The surface this 91-residue minibinder covers on a RimJ/RimL-family protein N-acetyltransferase from Bacillota spans helices, strands and loops, and mixes hydrophobic side chains with charged ones. All structures and binding outcomes described here are computed rather than measured.

Target sequence: MIYEVFLRKVKEEDMDEVFKLSNEDYVRQYSLNKEKIRWEHHVTWFSKVMQSPNNVFFVVTNKDNEFFGQIRYKIEYSTATVSISLCEKIIGRGLSYNILIKSMENLKKEYRDIKRIYAVIAIENIPSKKLFEKAGFKYLEVNNEIMKYTFSYE

Starting binder sequence: MARSRIERRGGSLYVYVDVSGLPDAYLVDLLVEASFLVPESPASSRITQGFSSAEMTVRFRLDSTDAADERALRALVRRVIDIVDEYRREQ

The binder's first helix lies along this surface, from target Leu32 and Asn33 to target Tyr118. Each variant is compared with the baseline, the best design so far, which is initially the starting sequence.

The first variant changes binder proline 39 to glutamate, phenylalanine 51 to tyrosine and serine 53 to threonine: predicted binding stays about level. Tyr51 preserves the ring's packing against target Leu32 and Ile146 and adds a hydrogen bond to the Leu32 backbone. Binder Thr53 repeats the serine's hydrogen bonds to target Glu145, while position 39 has no lasting contact in either form. The baseline is unchanged.

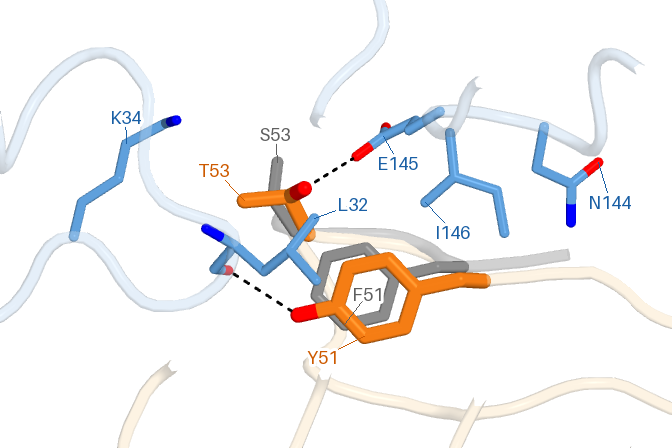
Phenylalanine 51 to tyrosine and serine 53 to threonine near target Leu32, Glu145 and Ile146, with old side chains gray, new ones orange and target residues blue. Dashes in these pictures mark polar contacts in a single prediction; some don't hold up in repeat predictions, and the text doesn't count them.

With tyrosine 26 to phenylalanine, leucine 31 to phenylalanine and glutamine 91 to histidine, the binder is predicted to grip the target far less well. In the baseline, Tyr26 and Gln91 hydrogen-bond to target Lys48 and His41, respectively, and Leu31 rests against target Val120 and Ile146. The variant cannot be placed reliably, so a missing hydroxyl or crowding at position 31 is only a possible cause.

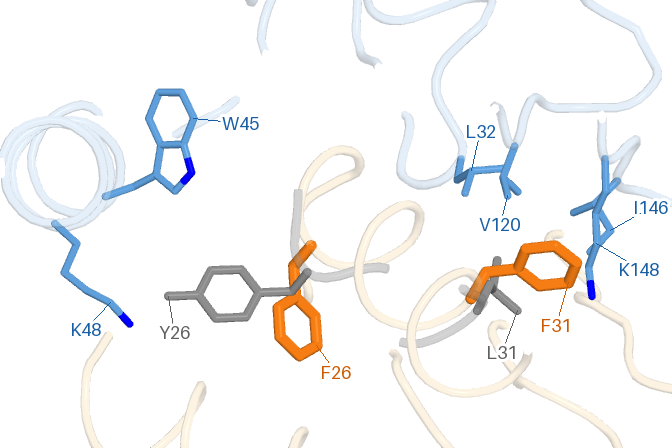
Leucine 31 and tyrosine 26 to phenylalanine, overlaid on the baseline pose near target Lys48, Val120 and Ile146.

Changing proline 23 to methionine, aspartate 29 to leucine and serine 53 to threonine is expected to leave a much weaker binder. Leucine cannot keep the salt bridge between binder Asp29 and target Lys74, whereas the replaced Pro23 only grazes target Asn33. No dependable model of the complex emerges, and the loss cannot be assigned to any one mutation.

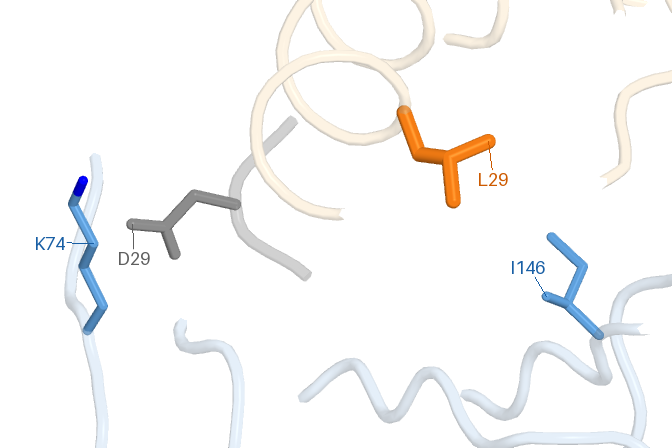
Aspartate 29 to leucine, overlaid on the baseline pose near target Lys74 and Ile146.

Upon mutation of binder aspartate 29 to serine, the complex is predicted to form more readily. In the first helix, a hydrogen bond to target Lys74 replaces the salt bridge, and binder Asp24 also loses its salt bridge to target Arg28. These contacts do not explain the gain, but a negative charge at position 29 appears unnecessary. Ser29 enters the baseline.

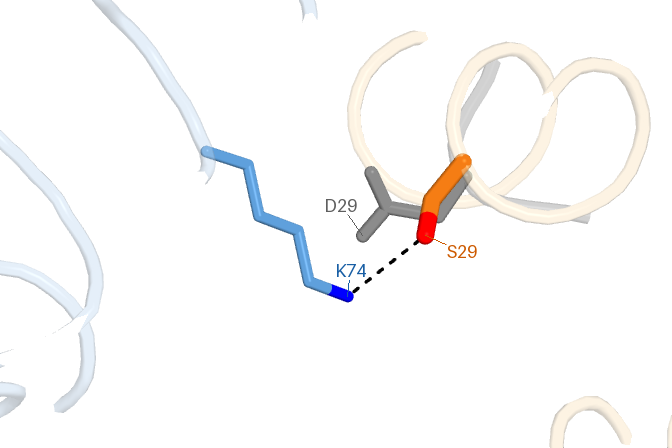
Aspartate 29 to serine beside target Lys74.

The next variant changes binder leucine 22 to tyrosine and proline 23 to glutamine: predicted binding falls sharply. Both lie in the loop before the first helix, where the Leu22 backbone hydrogen-bonds to target Asn33. The mutations may reshape this loop, although the new contacts are too uncertain to tell.

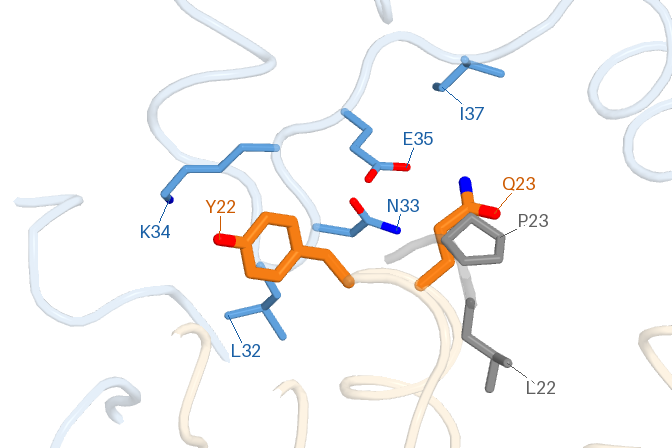
Leucine 22 to tyrosine and proline 23 to glutamine, overlaid on the baseline pose near target Asn33 and Ile37.

With proline 23 to methionine alone, the modelled binder grips the target better. Where proline merely brushes target Asn33, the long, flexible methionine reaches target His41 and Trp45, whose rings suit its nonpolar, sulfur-containing side chain. Binder Tyr26 also settles against Trp45. This packing plausibly outweighs the hydrogen bonds lost to target Lys48 and Lys74, and Met23 is carried forward.

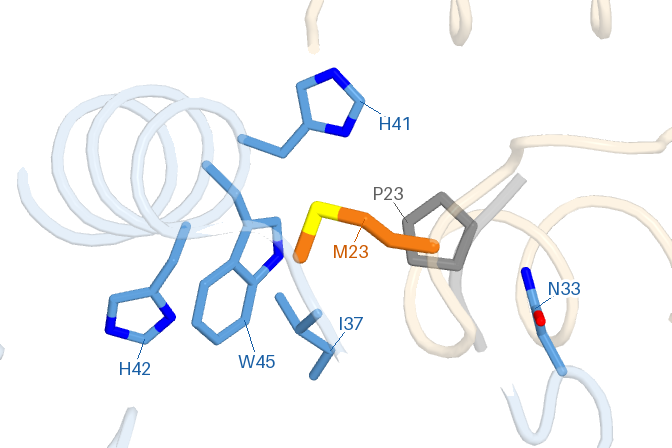
Proline 23 to methionine near target Asn33, His41 and Trp45.

Changing serine 29 to leucine, serine 53 to threonine and valine 58 to isoleucine is expected to give a stronger binder. Ser29 by now scarcely meets target Lys74, whereas leucine lies against both that lysine and target Thr81. Binder Thr53 keeps the hydrogen bonds to target Glu145 and adds packing against target Lys34. All three mutations join the baseline.

This sequence differs from the much weaker third variant only by Ile58, a strand residue that, like the valine before it, makes no persistent target contact. The interface does not explain that difference, which may reflect packing within the binder or the sensitivity of the prediction.

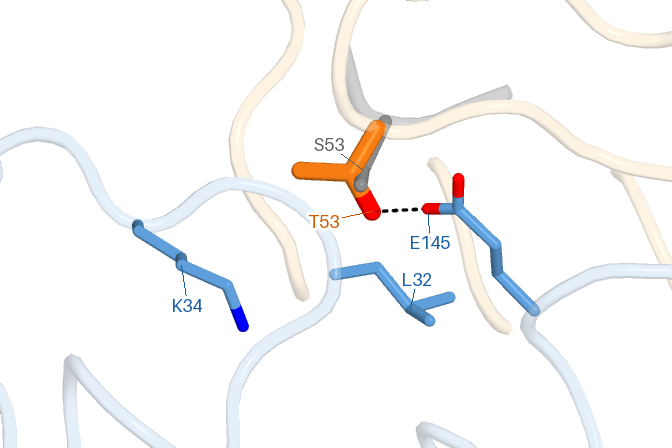
Serine 53 to threonine near target Leu32, Lys34 and Glu145.

Upon mutation of binder leucine 22 to phenylalanine, aspartate 24 to glutamate and leucine 27 to proline, the complex is predicted to form far less readily. The original residues all engage the target loop around Leu32 and Asn33, with Asp24 hydrogen-bonding to its backbone. Proline could distort the first helix, and the longer glutamate could misalign those bonds, but no trustworthy structure confirms either idea.

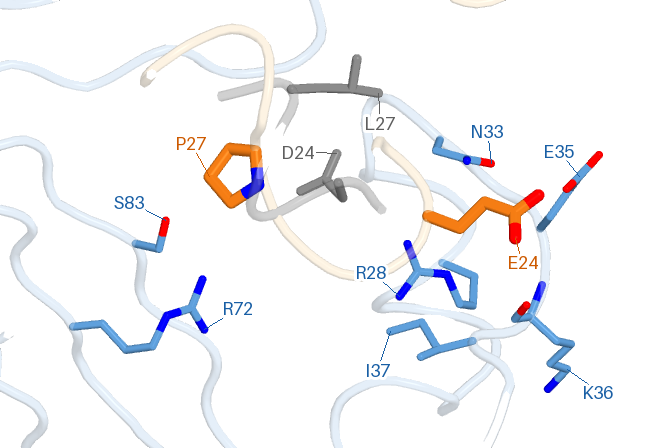
Aspartate 24 to glutamate and leucine 27 to proline, overlaid on the baseline pose near target Arg28 and Asn33.

Another variant changes binder leucine 29 to glutamine, alanine 54 to glycine and glutamate 90 to serine: computed binding drops steeply. Glutamine puts a polar amide where leucine meets target Lys74 and Thr81, and serine shortens a second-helix side chain that leans on target Lys48. Glycine may loosen the binder loop beside target Glu145. With the variant's placement unresolved, any of these could contribute.

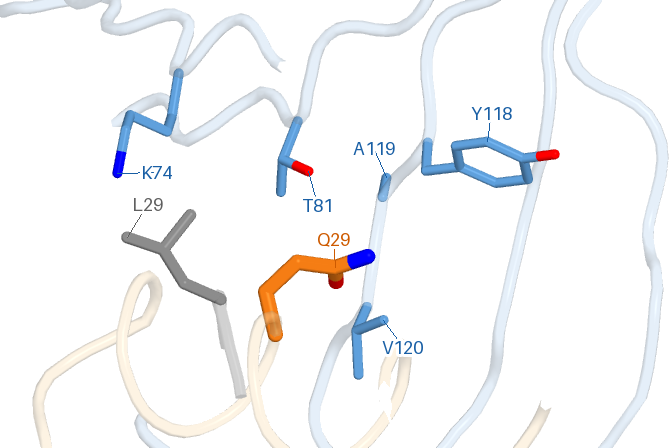
Leucine 29 to glutamine, overlaid on the baseline pose near target Lys74 and Thr81.

With aspartate 24 to serine, serine 35 to aspartate and phenylalanine 51 to glutamine, the binder's predicted grip is far worse. In the baseline, Asp24 bonds to the target backbone, Ser35 hydrogen-bonds to target Lys148, and Phe51 covers target Leu32 and Ile146. Aspartate might pair with that lysine, but any benefit seems insufficient, and the new arrangement cannot be established.

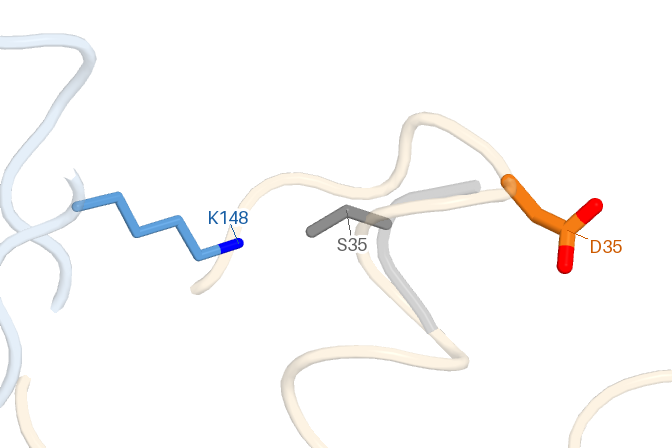
Serine 35 to aspartate, overlaid on the baseline pose beside target Lys148.

Changing only phenylalanine 51 to tyrosine is expected to leave a roughly equivalent binder. This strand residue again keeps its packing against target Leu32 and Ile146 and gains a hydrogen bond to the Leu32 backbone. The bond perhaps just repays the cost of taking the hydroxyl out of water. Phe51 stays in the baseline.

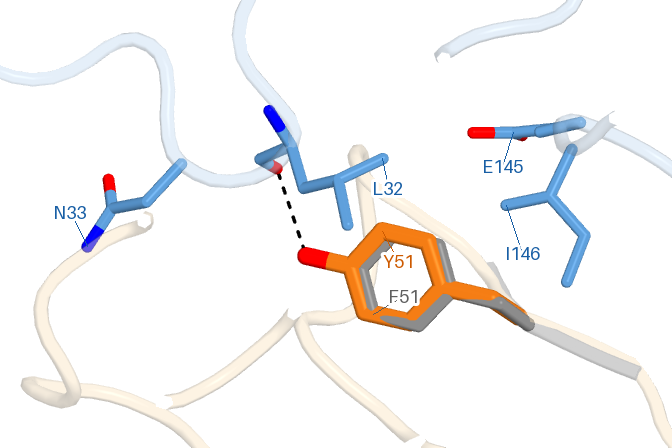
Phenylalanine 51 to tyrosine near target Leu32 and Ile146.

Upon mutation of binder leucine 22 to alanine, the modelled complex forms much less readily. Leucine's hydrogen bond to target Asn33 uses its backbone, which alanine shares, so that contact does not explain the loss. No reliable placement is found, but since variants carrying tyrosine or phenylalanine here also fare poorly, leucine's particular shape may support the loop.

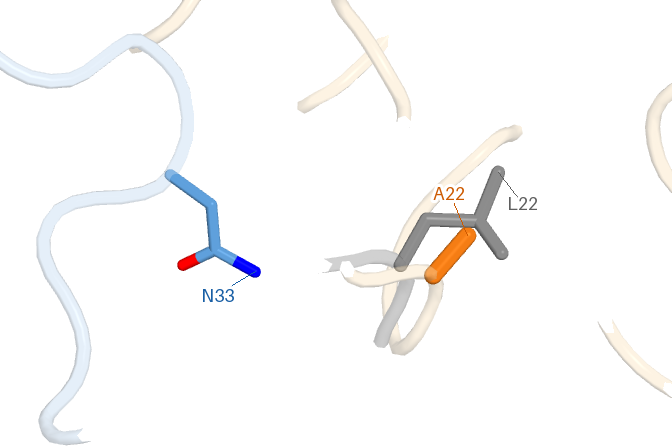
Leucine 22 to alanine, overlaid on the baseline pose beside target Asn33.

The next variant changes binder leucine 31 to isoleucine and proline 39 to glutamate: predicted binding rises. Ile31 meets target Val120 and Ile146 as leucine does, and position 39 still has no stable partner on the target. Packing against target Leu32 passes from binder Phe51 to Thr53, which leaves target Lys34. Isoleucine may fit better, or removing proline may steady the helix, but neither mutation is tested alone. Both are retained.

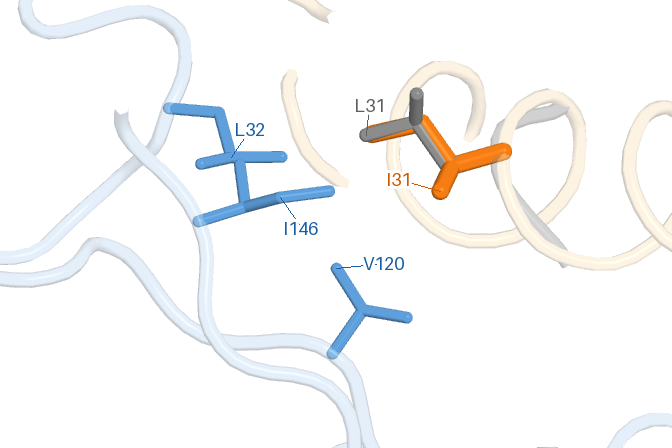
Leucine 31 to isoleucine near target Leu32, Val120 and Ile146.

With tyrosine 87 to aspartate, the binder is predicted to hold the target about as well as before. This second-helix tyrosine only skims target Lys74, and aspartate forms no lasting contact despite its complementary charge. The position appears peripheral, and the baseline keeps Tyr87.

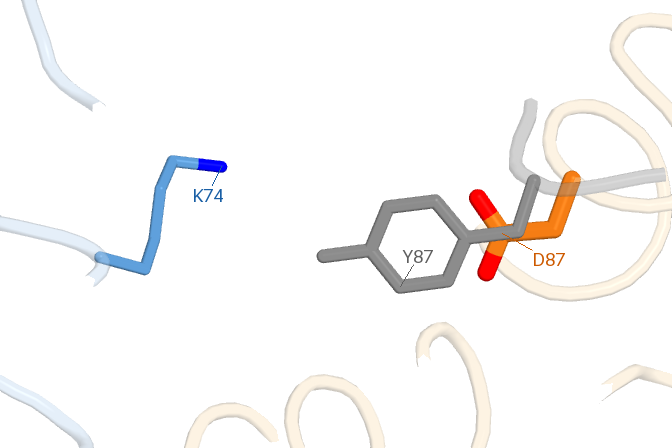
Tyrosine 87 to aspartate near target Lys74.

Changing methionine 23 to isoleucine and alanine 54 to phenylalanine is expected to leave a far weaker binder. The shorter, branched isoleucine may miss methionine's partners, target His41 and Trp45, while phenylalanine adds bulk at a loop position without a steady contact. The variant's binding geometry is uncertain, and the two effects cannot be separated. Neither mutation is kept.

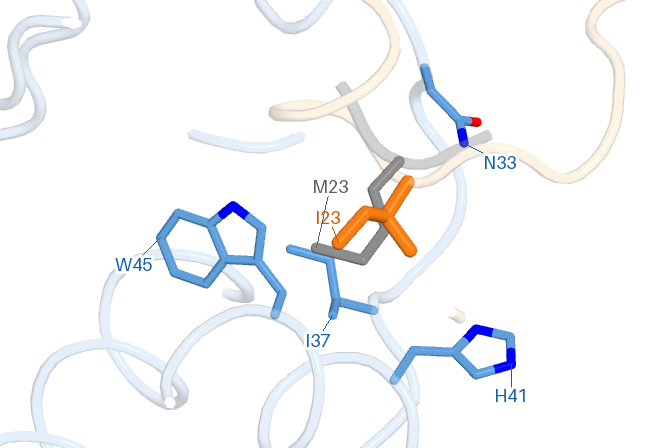
Methionine 23 to isoleucine, overlaid on the baseline pose near target His41 and Trp45.

The best design overall therefore carries proline 23 to methionine, aspartate 29 to leucine (by way of serine), leucine 31 to isoleucine, proline 39 to glutamate, serine 53 to threonine and valine 58 to isoleucine. It is predicted to bind far better than the starting design, and its interface is modelled with confidence.

Final binder sequence: MARSRIERRGGSLYVYVDVSGLMDAYLVLLIVEASFLVEESPASSRITQGFSTAEMTIRFRLDSTDAADERALRALVRRVIDIVDEYRREQ

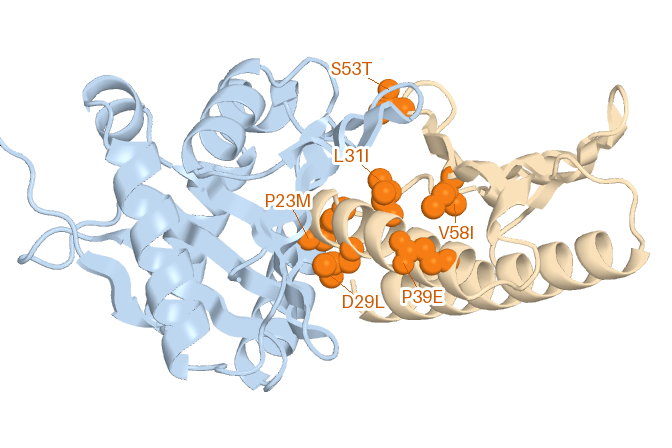
The final complex, with the target pale blue, the binder pale orange and side chains that differ from the start as orange spheres.

Against this target, the predictions favor nonpolar packing along the binder's first helix and the loop before it. Methionine suits position 23, against target His41 and Trp45, with binder Ala25 and Tyr26 sharing the tryptophan. Leu29 suits target Lys74 and Thr81, at least alongside binder Ile58. A branched aliphatic residue at position 31 fits target Val120 and Ile146, while binder Val32 and Phe36 cover target Tyr118. Either phenylalanine or tyrosine serves at position 51.

The favored design also keeps hydrogen bonds from binder Asp24 to the backbone of target Leu32 and Asn33, from Ser35 to target Lys148, and from a small hydroxyl-bearing residue at position 53 to target Glu145. The predictions argue most directly against shrinking binder Leu22. More tentatively, because these mutations come in combinations, they disfavor aromatic residues at binder positions 22 and 31, proline at 27, glutamine at 23, 29 or 51, isoleucine at 23, and replacement of Asp24 or Ala54.